# Fitting an antibody Fv to a Lactobacillales isomerase

This site asks a binder to handle charge and grease together. Acidic loops carrying glutamates lie beside helices that expose leucines and an arginine, so any polar group stripped of water needs a new partner, and any nonpolar side chain needs a surface that fits.

The target is an isomerase from Lactobacillales, possibly a single domain of it: MDILERAKEVISTEQQALQVVSENLSDDFLKIVQVIQERKGKVVFTGVGKSGHIGTKLAATFSSLGVTSIFVHSTEALHGDLGMINHDDIVFMMSNSGETAEILAMLPSLNKIGCTKIAFTSQPESSLSRSCEMTLSYQYETEADRLNLAPTTSAIIMLSLGDSLGVALSESLKFEREDFHLYHPGGALGAQLETKK

The starting Fv is: VH: QVQLVQSGAEVKKPGSSVKVSCEASGVTSNSRQASWVRQAPGQGLEWMGGIVLIVGTTNYAQKFQGRVTITADGLTSTVYMELSRLRSEDTAVYFCARYIYSEDNPHNRSDIWGQGTMVTVSA VL: DIQMTQSPSSLSASVGDRVTITCRASQSIGKYLNWYQQKPGKAPSLLIFSAKNLVSGVPSRFSGSGSGTDFTLTISSLQPEDFATYYCQQLKSPPFTFGQGTKVEIK

Structure prediction before any mutation:
């Protein structure tokens, strides 16, 4: 297979996987949106390796969409960075297998903190998922590399699913502000003072 | 090679309790979950519950909630299942199982089962 | 709880036959379904996980298919060593229930 045909095959694999993810969106996704809407703290992403890079990107995306978010590297969390997490936070624990040792090692401390943990994994039967309050799961057939080892398909799914969540949350917040303003026009003076914002 | 060795067969009276052990020999770092599954004579498999070893989180089938307790040694080498208030319907072979998951590839998976422990409940 | 229903409860077949066993979940479980083989007097062993992925060392005559609520285990050419009882198990959410089993007998 020539180089161009191989590149097209990779993209096609990832396209097909994203279609399946879209078709499998369910009430579980909606419940996660609701939990985040009701949060009192911030949204934390944590992960290592490729999932860590994705978590860093998602934290930035959430923040740019108005959902306060940070990334905490799982290995660094065990050495003091857990102080950045409090009981009001929602923590997305990212691991494609749900069996990553560094991620699982955070669980005793996160349980003591009392934050809400959401597993972000392809494996809802995994140790991570069974140890979290909620699971954001996805399914895929294969990674896009010949050996089925490199996080390619799984990585694009995590990015896309995380982006979908951030956008849904951002639009939800915007709707609530508009509805609130409609039913509380603030009287003539209050309405006039708010036109500048 | 990892093997799971369970404690021996037991004969119990109704109303009593049984505690079955399941000891892992060999390297088990890739095995982070254990499950207990029972099988009454001539019957199918019945999932009783499981434990995530690193944190001790347990899940139990509702049928056994309040009667079953799954625990693990602090070193994760031995898992225990205790079933209380035994009745004749609890007569079964009790299996422990550990699942091996790859950290890097969720499409690479295997299992290890103990030999089974016969528990007989009779007056 | 998610109920798993297997069909048939038993079957008899000849060596070389294609055998099909079905499993239906009471609600969608995606692809989070395992198939097990159990021979008399032995512990079960995992054949297939995530609906269609063969465990290393399982013969290629075994295959799995399906998603959502309906799943199939197929043995393309039955061999004498395939005499066993087969179970499905859902892994979507606890309790991780098993089907009632299908006994395969070789004529």
């Amino acid at each position: 297979m020539d180089i161009l045909e191989r590149a097209k095959e990779v993209i096609s694999t990832e396209q097909q996987a994203l279609q399946v993810v879209s078709e499998n969106l369910s009430d579980d996704f909606l419940k996660i949106v609701q939990v985040i809407q009701e949060r009192k703290g911030k949204v934390v992403f944590t992960g290592v390796g490729k999932s860590g890079h994705i978590g860093t990107k998602l934290a930035a995306t959430f923040s740019s969409l108005g959902v306060t978010s940070i990334f905490v590297h799982s290995t660094e969390a065990l050495h003091g960075d857990l102080g950045m997490i409090n009981h009001d936070d929602i923590v997305f624990m990212m691991s494609n297998s749900g069996e990553t040792a560094e991620i699982l090692a955070m669980l005793p401390s996160l349980n003591k903190i009392g934050c809400t943990k959401i597993a972000f994994t392809s494996q809802p039967e995994s140790s991570l998922s069974r140890s979290c309050e909620m699971t954001l799961s996805y399914q895929y057939e294969t990674e896009a590399d010949r050996l089925n080892l490199a996080p390619t398909t799984s990585a694009i799914i995590m990015l896309s699913l995380g982006d979908s969540l951030g956008v849904a949350l951002s639009e939800s917040l915007k709707f609530e502000r508009e509805d609130f303003h409609l039913y509380h026009p603030g009287g003539a003076l209050g309405a006039q003072l708010e036109t500048k914002k | 090679q990892v093997q799971l060795v369970q404690s021996g067969a037991e004969v119990k009276k109704p109303g009593s309790s049984v505690k079955v052990s399941c000891e892992a020999s060999g390297v088990t770092s890739n095995s982070r979950q254990a499950s207990w599954v029972r099988q009454a004579p001539g019957q199918g498999l019945e999932w009783m519950g499981g434990i995530v070893l690193i944190v001790g989180t347990t899940n139990y089938a509702q049928k056994f909630q309040g009667r079953v307790t799954i625990t693990a040694d602090g070193l994760t080498s031995t898992v225990y299942m205790e079933l209380s208030r035994l009745r004749s319907e609890d007569t079964a072979v009790y299996f422990c199982a550990r699942y091996i998951y790859s950290e890097d590839n969720p499409h690479n998976r295997s299992d290890i089962w103990g030999q089974g422990t016969m528990v007989t409940v009779s007056a | 709880d998610i109920q798993m229903t297997q069909s048939p409860s038993s079957l008899s077949a000849s060596v070389g036959d294609r055998v099909t066993i079905t499993c239906r979940a009471s609600q969608s479980i995606g692809k989070y379904l395992n198939w097990y083989q159990q021979k008399p007097g032995k512990a079960p062993s995992l054949l297939i996980f995530s609906a269609k992925n063969l465990v290393s060392g399982v013969p290629s005559r075994f295959s799995g298919s399906g998603s959502g609520t309906d799943f199939t285990l197929t043995i393309s050419s039955l061999q004498p060593e395939d005499f066993a009882t087969y179970y499905c198990q859902q892994l979507k959410s606890p309790p991780f229930t098993f089907g009632q089993g299908t006994k395969v007998e070789i004529k």

Every structure and binding effect here is a computed estimate, and nothing has been measured. Binder residues carry VH or VL, while unprefixed residues are the target's. Numbering runs sequentially along each chain instead of following an antibody scheme.

## CDR-H3 and CDR-H2

In round 1, the VH H107→F variant is predicted to bind more strongly than the starting Fv. This CDR-H3 histidine lies against Y140 and hydrogen-bonds to its backbone. Phenylalanine keeps only the packing, while VH V52 gains contact with R130. The hydrogen bond seems dispensable, though the contacts don't clearly explain the gain. This becomes the working design.

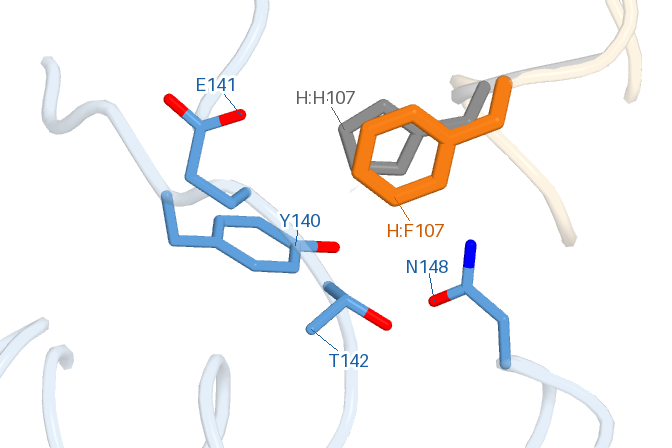
VH H107→F near Y140 and E141, with the old side chain gray, the new one orange and target residues blue. Here and below, any dashes link polar atoms that lie close in one sampled model; a bond that most other predictions lack is treated as absent in the text.

Round 2 tries VH Y101→W: likely on par with the working design. Tyrosine rests against E99, and the larger indole also reaches Q123, E125 and S126. Covering more of this polar surface apparently earns nothing, so tyrosine stays.

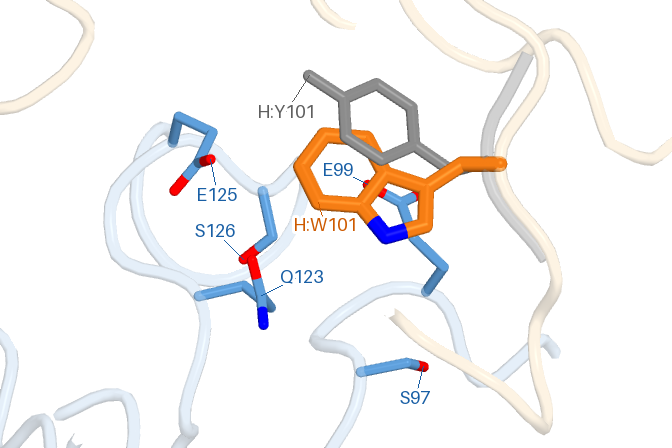
VH Y101→W among E99, Q123, E125 and S126.

Round 3 brings VH V52→W. It is predicted to hurt binding badly. The CDR-H2 valine nestles against S127 and R130, and with tryptophan the Fv cannot be placed reliably. There is probably too little room for an indole.

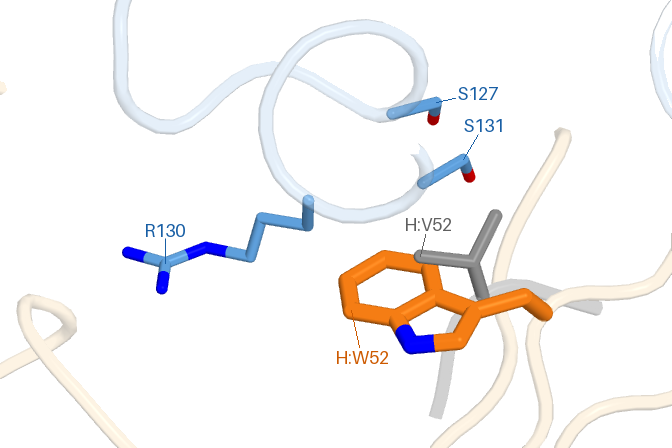
VH V52→W beside S127, R130 and S131.

Assuming the binder acquires VH V52→D/N105→S/R109→Y in round 4, the complex is expected to be far less stable. No dependable model emerges. VH N105 has no lasting contact to lose, but the other substitutions put a charge in valine's place and remove an arginine that hydrogen-bonds to Q123 and salt-bridges E125. Either could be costly.

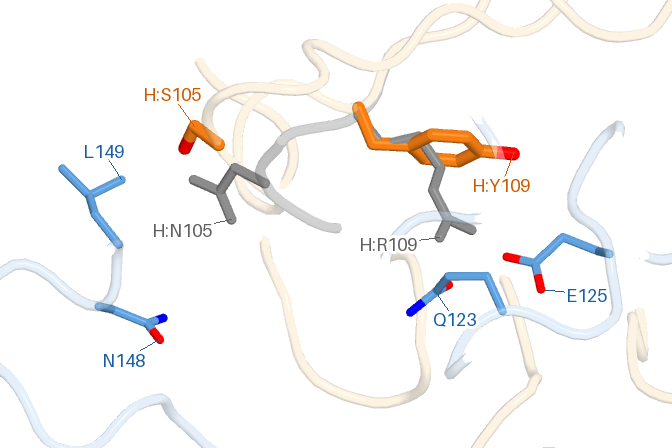
VH R109→Y/N105→S overlaid on the earlier pose, near Q123, E125 and N148.

With VH V55→S included in round 5, the binder is predicted to outbind the working design. Valine touches L107 and P108. Serine keeps L107 and hydrogen-bonds to S131, which VH T57 now touches too. A small hydroxyl plausibly suits this boundary between nonpolar and polar surface. Meanwhile, VH F107 shifts from Y140 toward N96 and S97. The serine is carried forward.

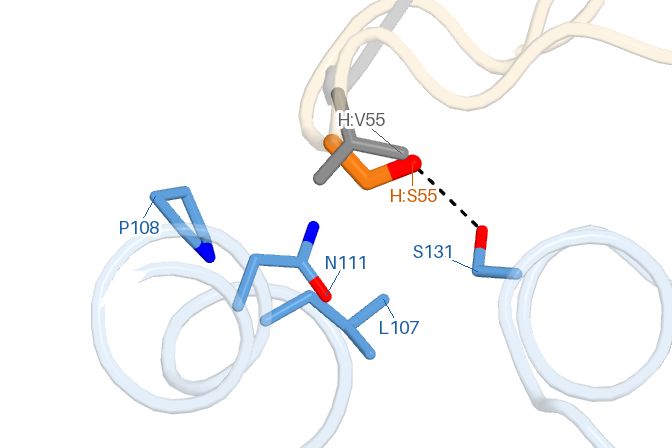
VH V55→S near L107, P108 and S131.

## The VL contacts and neighbouring VH loops

With round 6's VL L91→I, the modelled binder appears to hold the target just as tightly. Both isomers lie against E125 from CDR-L3, so moving the branch point seems immaterial. Leucine stays.

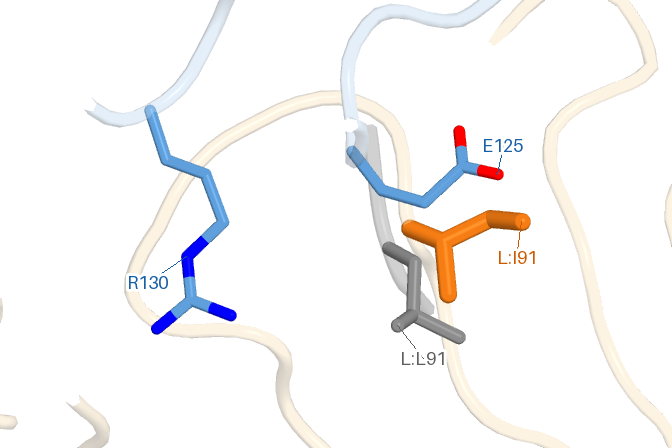
VL L91→I beside E125 and R130.

Round 7's VH Y101→N/P106→F/VL K92→N variant is predicted to be a much weaker binder. Its placement is too uncertain to read. It gives up a ring against E99, a proline against S97 and a lysine grazing D28 and P124. Losing proline may loosen CDR-H3, but no substitution is isolated.

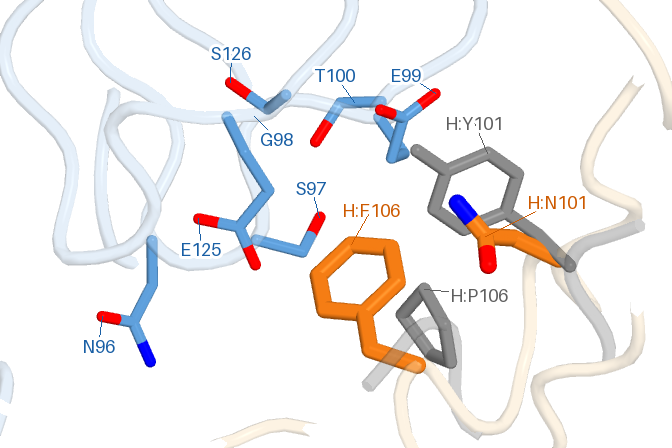
VH P106→F/Y101→N overlaid on the earlier pose, near N96, S97 and E99.

Round 8 tries VH I54→S: likely a poorer binder than the working design. Isoleucine sits against L104, whereas serine only brushes L104, L107 and P108. The VH R32 salt bridge to E99 also goes. Unlike its neighbour, this position seems to need a well-fitted hydrophobic side chain.

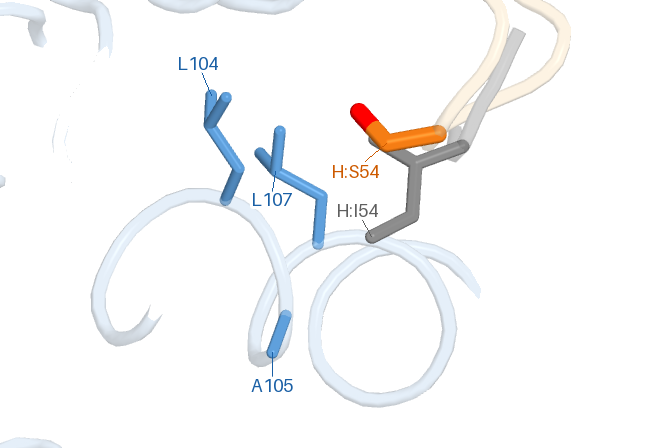
VH I54→S facing L104, A105 and L107.

Round 9 brings VH V52→Y/VL Y32→K/L91→M. Together they are predicted to hurt binding severely. No trustworthy arrangement is found. In the working design, VL Y32 hydrogen-bonds to the S122 and Y138 backbones, and VL L91 touches E125. Another large ring replacing VH V52 is a suspect, given round 3, but the blame may be shared.

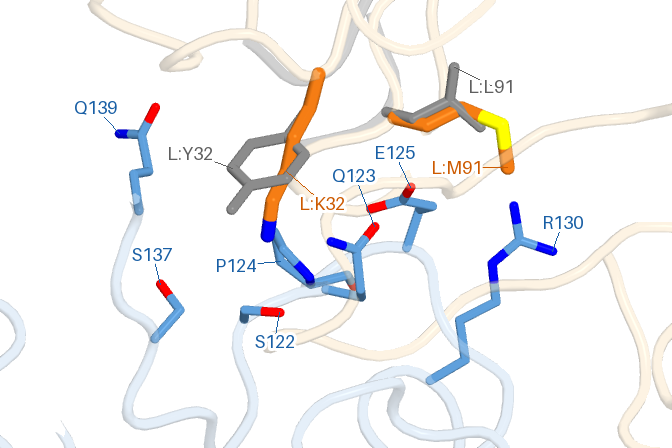
VL Y32→K/L91→M overlaid on the earlier pose, near S122, P124, E125 and Q139.

Assuming the binder acquires VH Y101→H/F107→K/VL Y32→Q in round 10, the complex is expected to be more stable. VH H101 touches E125 as well as E99. VH K107 trades packing around N96, S97 and Q123 for a hydrogen bond to the E141 backbone. VL Q32, in CDR-L1, gives up tyrosine's backbone bonds, keeps P124 and hydrogen-bonds to E125.

These polar side chains plausibly suit the acidic loops, though the credit belongs to the set. All three enter the working design.

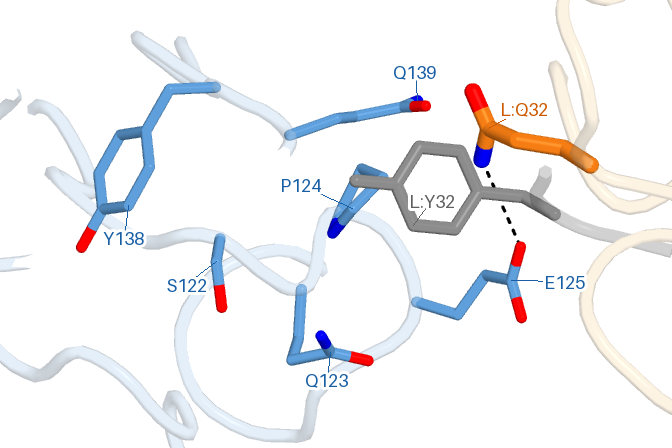
VL Y32→Q near S122, P124, E125 and Y138.

## The L104 helix and the Y140 loop

With VH I54→L/S55→Y/T57→G included in round 11, the binder is predicted to underperform the working design. Tyrosine spreads over L104, A105, L107 and P108, but leucine and glycine make no lasting contact, and both links to S131 disappear. Broader coverage from one ring apparently cannot replace the original fit.

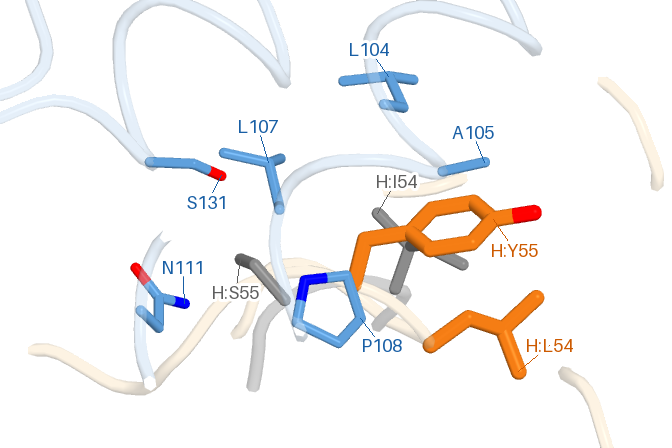
VH S55→Y/I54→L along L104, L107, P108 and S131.

With round 12's VL N53→R, the modelled grip on the target appears unchanged. This CDR-L2 asparagine has no regular partner, and arginine only skims E141. An exposed opposite charge probably offers little without a proper salt bridge. Asparagine stays.

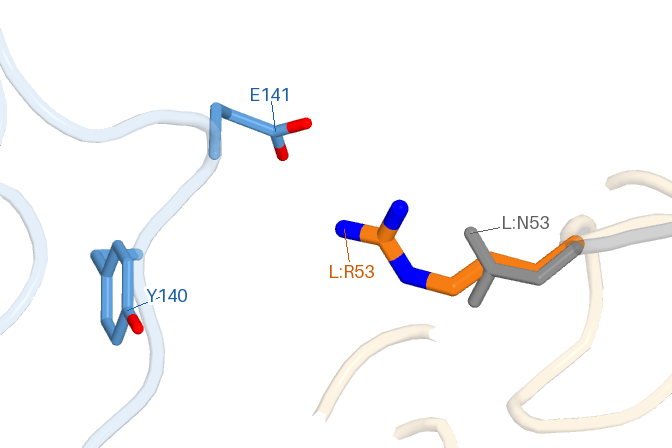
VL N53→R near Y140 and E141.

Round 13's VH Q33→T/K107→F/VL Q32→Y variant is predicted to bind far more weakly. The restored phenylalanine meets Y140 and E141, and tyrosine regains its backbone bonds in place of the bond to E125. In CDR-H1, threonine touches S127 and R130 but lacks glutamine's hydrogen bonds to R130 and the E125 backbone. This round alone cannot separate the effects.

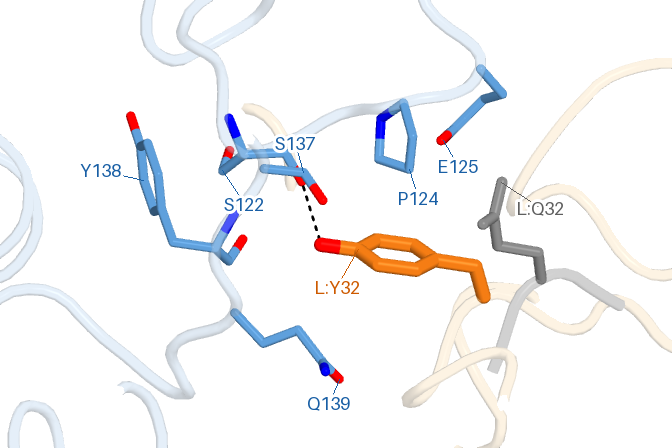
VL Q32→Y near S122, P124, E125 and Y138.

Round 14 tries VH K107→F alone: likely level with the working design. The E141 backbone bond gives way to packing against Y140. This reversal therefore hardly explains round 13, and lysine seems inessential to round 10's gain. Lysine is kept.

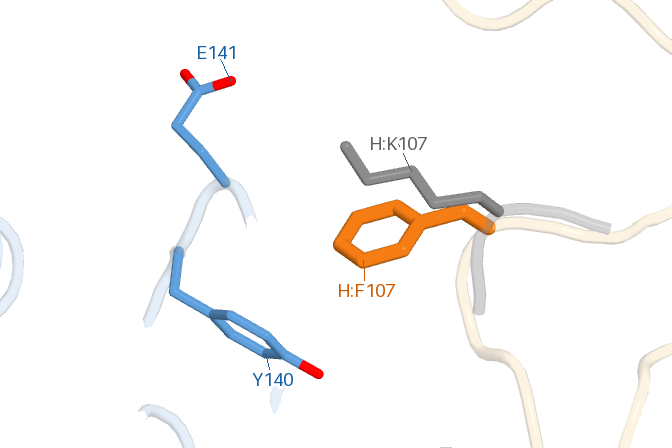
VH K107→F beside Y140 and E141.

## Around E125 and E99

Round 15 brings VH Q33→T alone. It is predicted to hurt binding greatly. Threonine retains S127 but bonds to neither R130 nor the E125 backbone, and the VH R32 salt bridge to E99 is lost. Glutamine's longer reach and its amide, both donor and acceptor, probably anchor this region. This substitution could account for round 13 by itself.

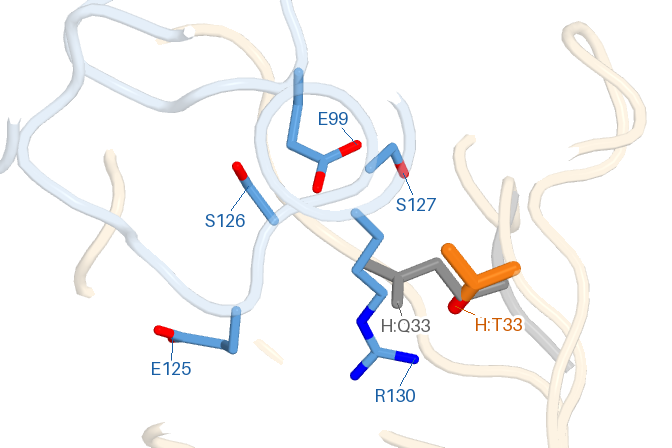
VH Q33→T among E125, S127 and R130.

Assuming the binder acquires VH S102→D/VL Q32→Y/N53→R in round 16, the complex is expected to be less stable. Serine grazes S97 and E99, whereas aspartate holds no contact, and VH E103 loses its links to both. Tyrosine again swaps the E125 bond for backbone bonds, and arginine skims E141. Since arginine alone looks neutral, suspicion falls on the added acid near E99 or on tyrosine.

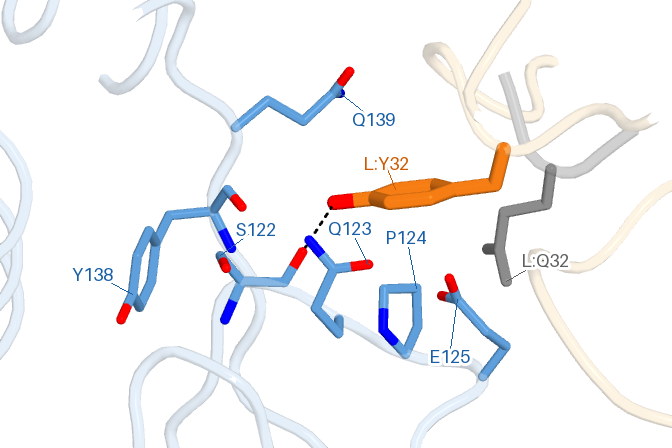
VL Q32→Y near S122, P124, E125 and Q139.

With VH S55→M/E103→K/K107→E included in round 17, the binder is predicted to fall far behind the working design. No credible complex is modelled. Replacing VH E103 looks attractive because it sits near the like-charged E102, but the set also removes the S131 hydrogen bond and puts an acid near E141. The charge reversal at VH 103 remains untested alone.

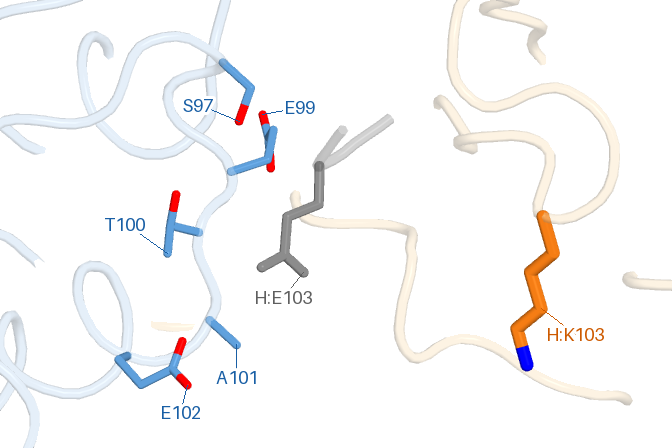
VH E103→K overlaid on the earlier pose, near S97, E99 and E102.

## The whole interface

The best design comes from round 10 and differs from the start by VH V55→S/Y101→H/H107→K/VL Y32→Q. Its predicted binding is far better than the starting Fv's, with moderate confidence in the interface.

Its sequence is: VH: QVQLVQSGAEVKKPGSSVKVSCEASGVTSNSRQASWVRQAPGQGLEWMGGIVLISGTTNYAQKFQGRVTITADGLTSTVYMELSRLRSEDTAVYFCARYIHSEDNPKNRSDIWGQGTMVTVSA VL: DIQMTQSPSSLSASVGDRVTITCRASQSIGKQLNWYQQKPGKAPSLLIFSAKNLVSGVPSRFSGSGSGTDFTLTISSLQPEDFATYYCQQLKSPPFTFGQGTKVEIK

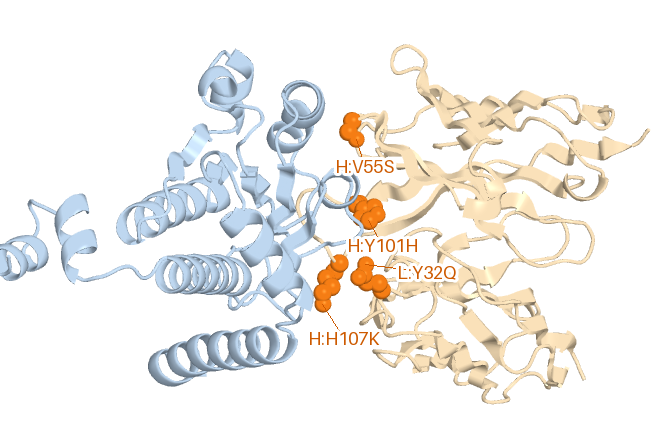
The final complex, with the target pale blue, the binder pale orange and side chains differing from the start as orange spheres.

The predictions favor polar partners for the acidic loops. VH Q33 has the clearest support, bridging the E125 backbone and R130. VH R32 and VH R109 supply salt bridges to E99 and E125, although neither is varied alone. VH H101 and VL Q32 add contacts around E125, favored as part of a set.

Against the helices, the predictions favor close fit: a compact nonpolar VH V52 at S127 and R130, a hydrophobic VH I54 on L104, and a small hydroxyl at VH 55 for S131. There is some latitude elsewhere, with lysine or phenylalanine at VH 107 and leucine or isoleucine at VL 91.

Avoid large rings at VH 52 and shortening VH Q33 or VH I54. Be wary of extra acids in CDR-H3, although that evidence comes only from combined substitutions.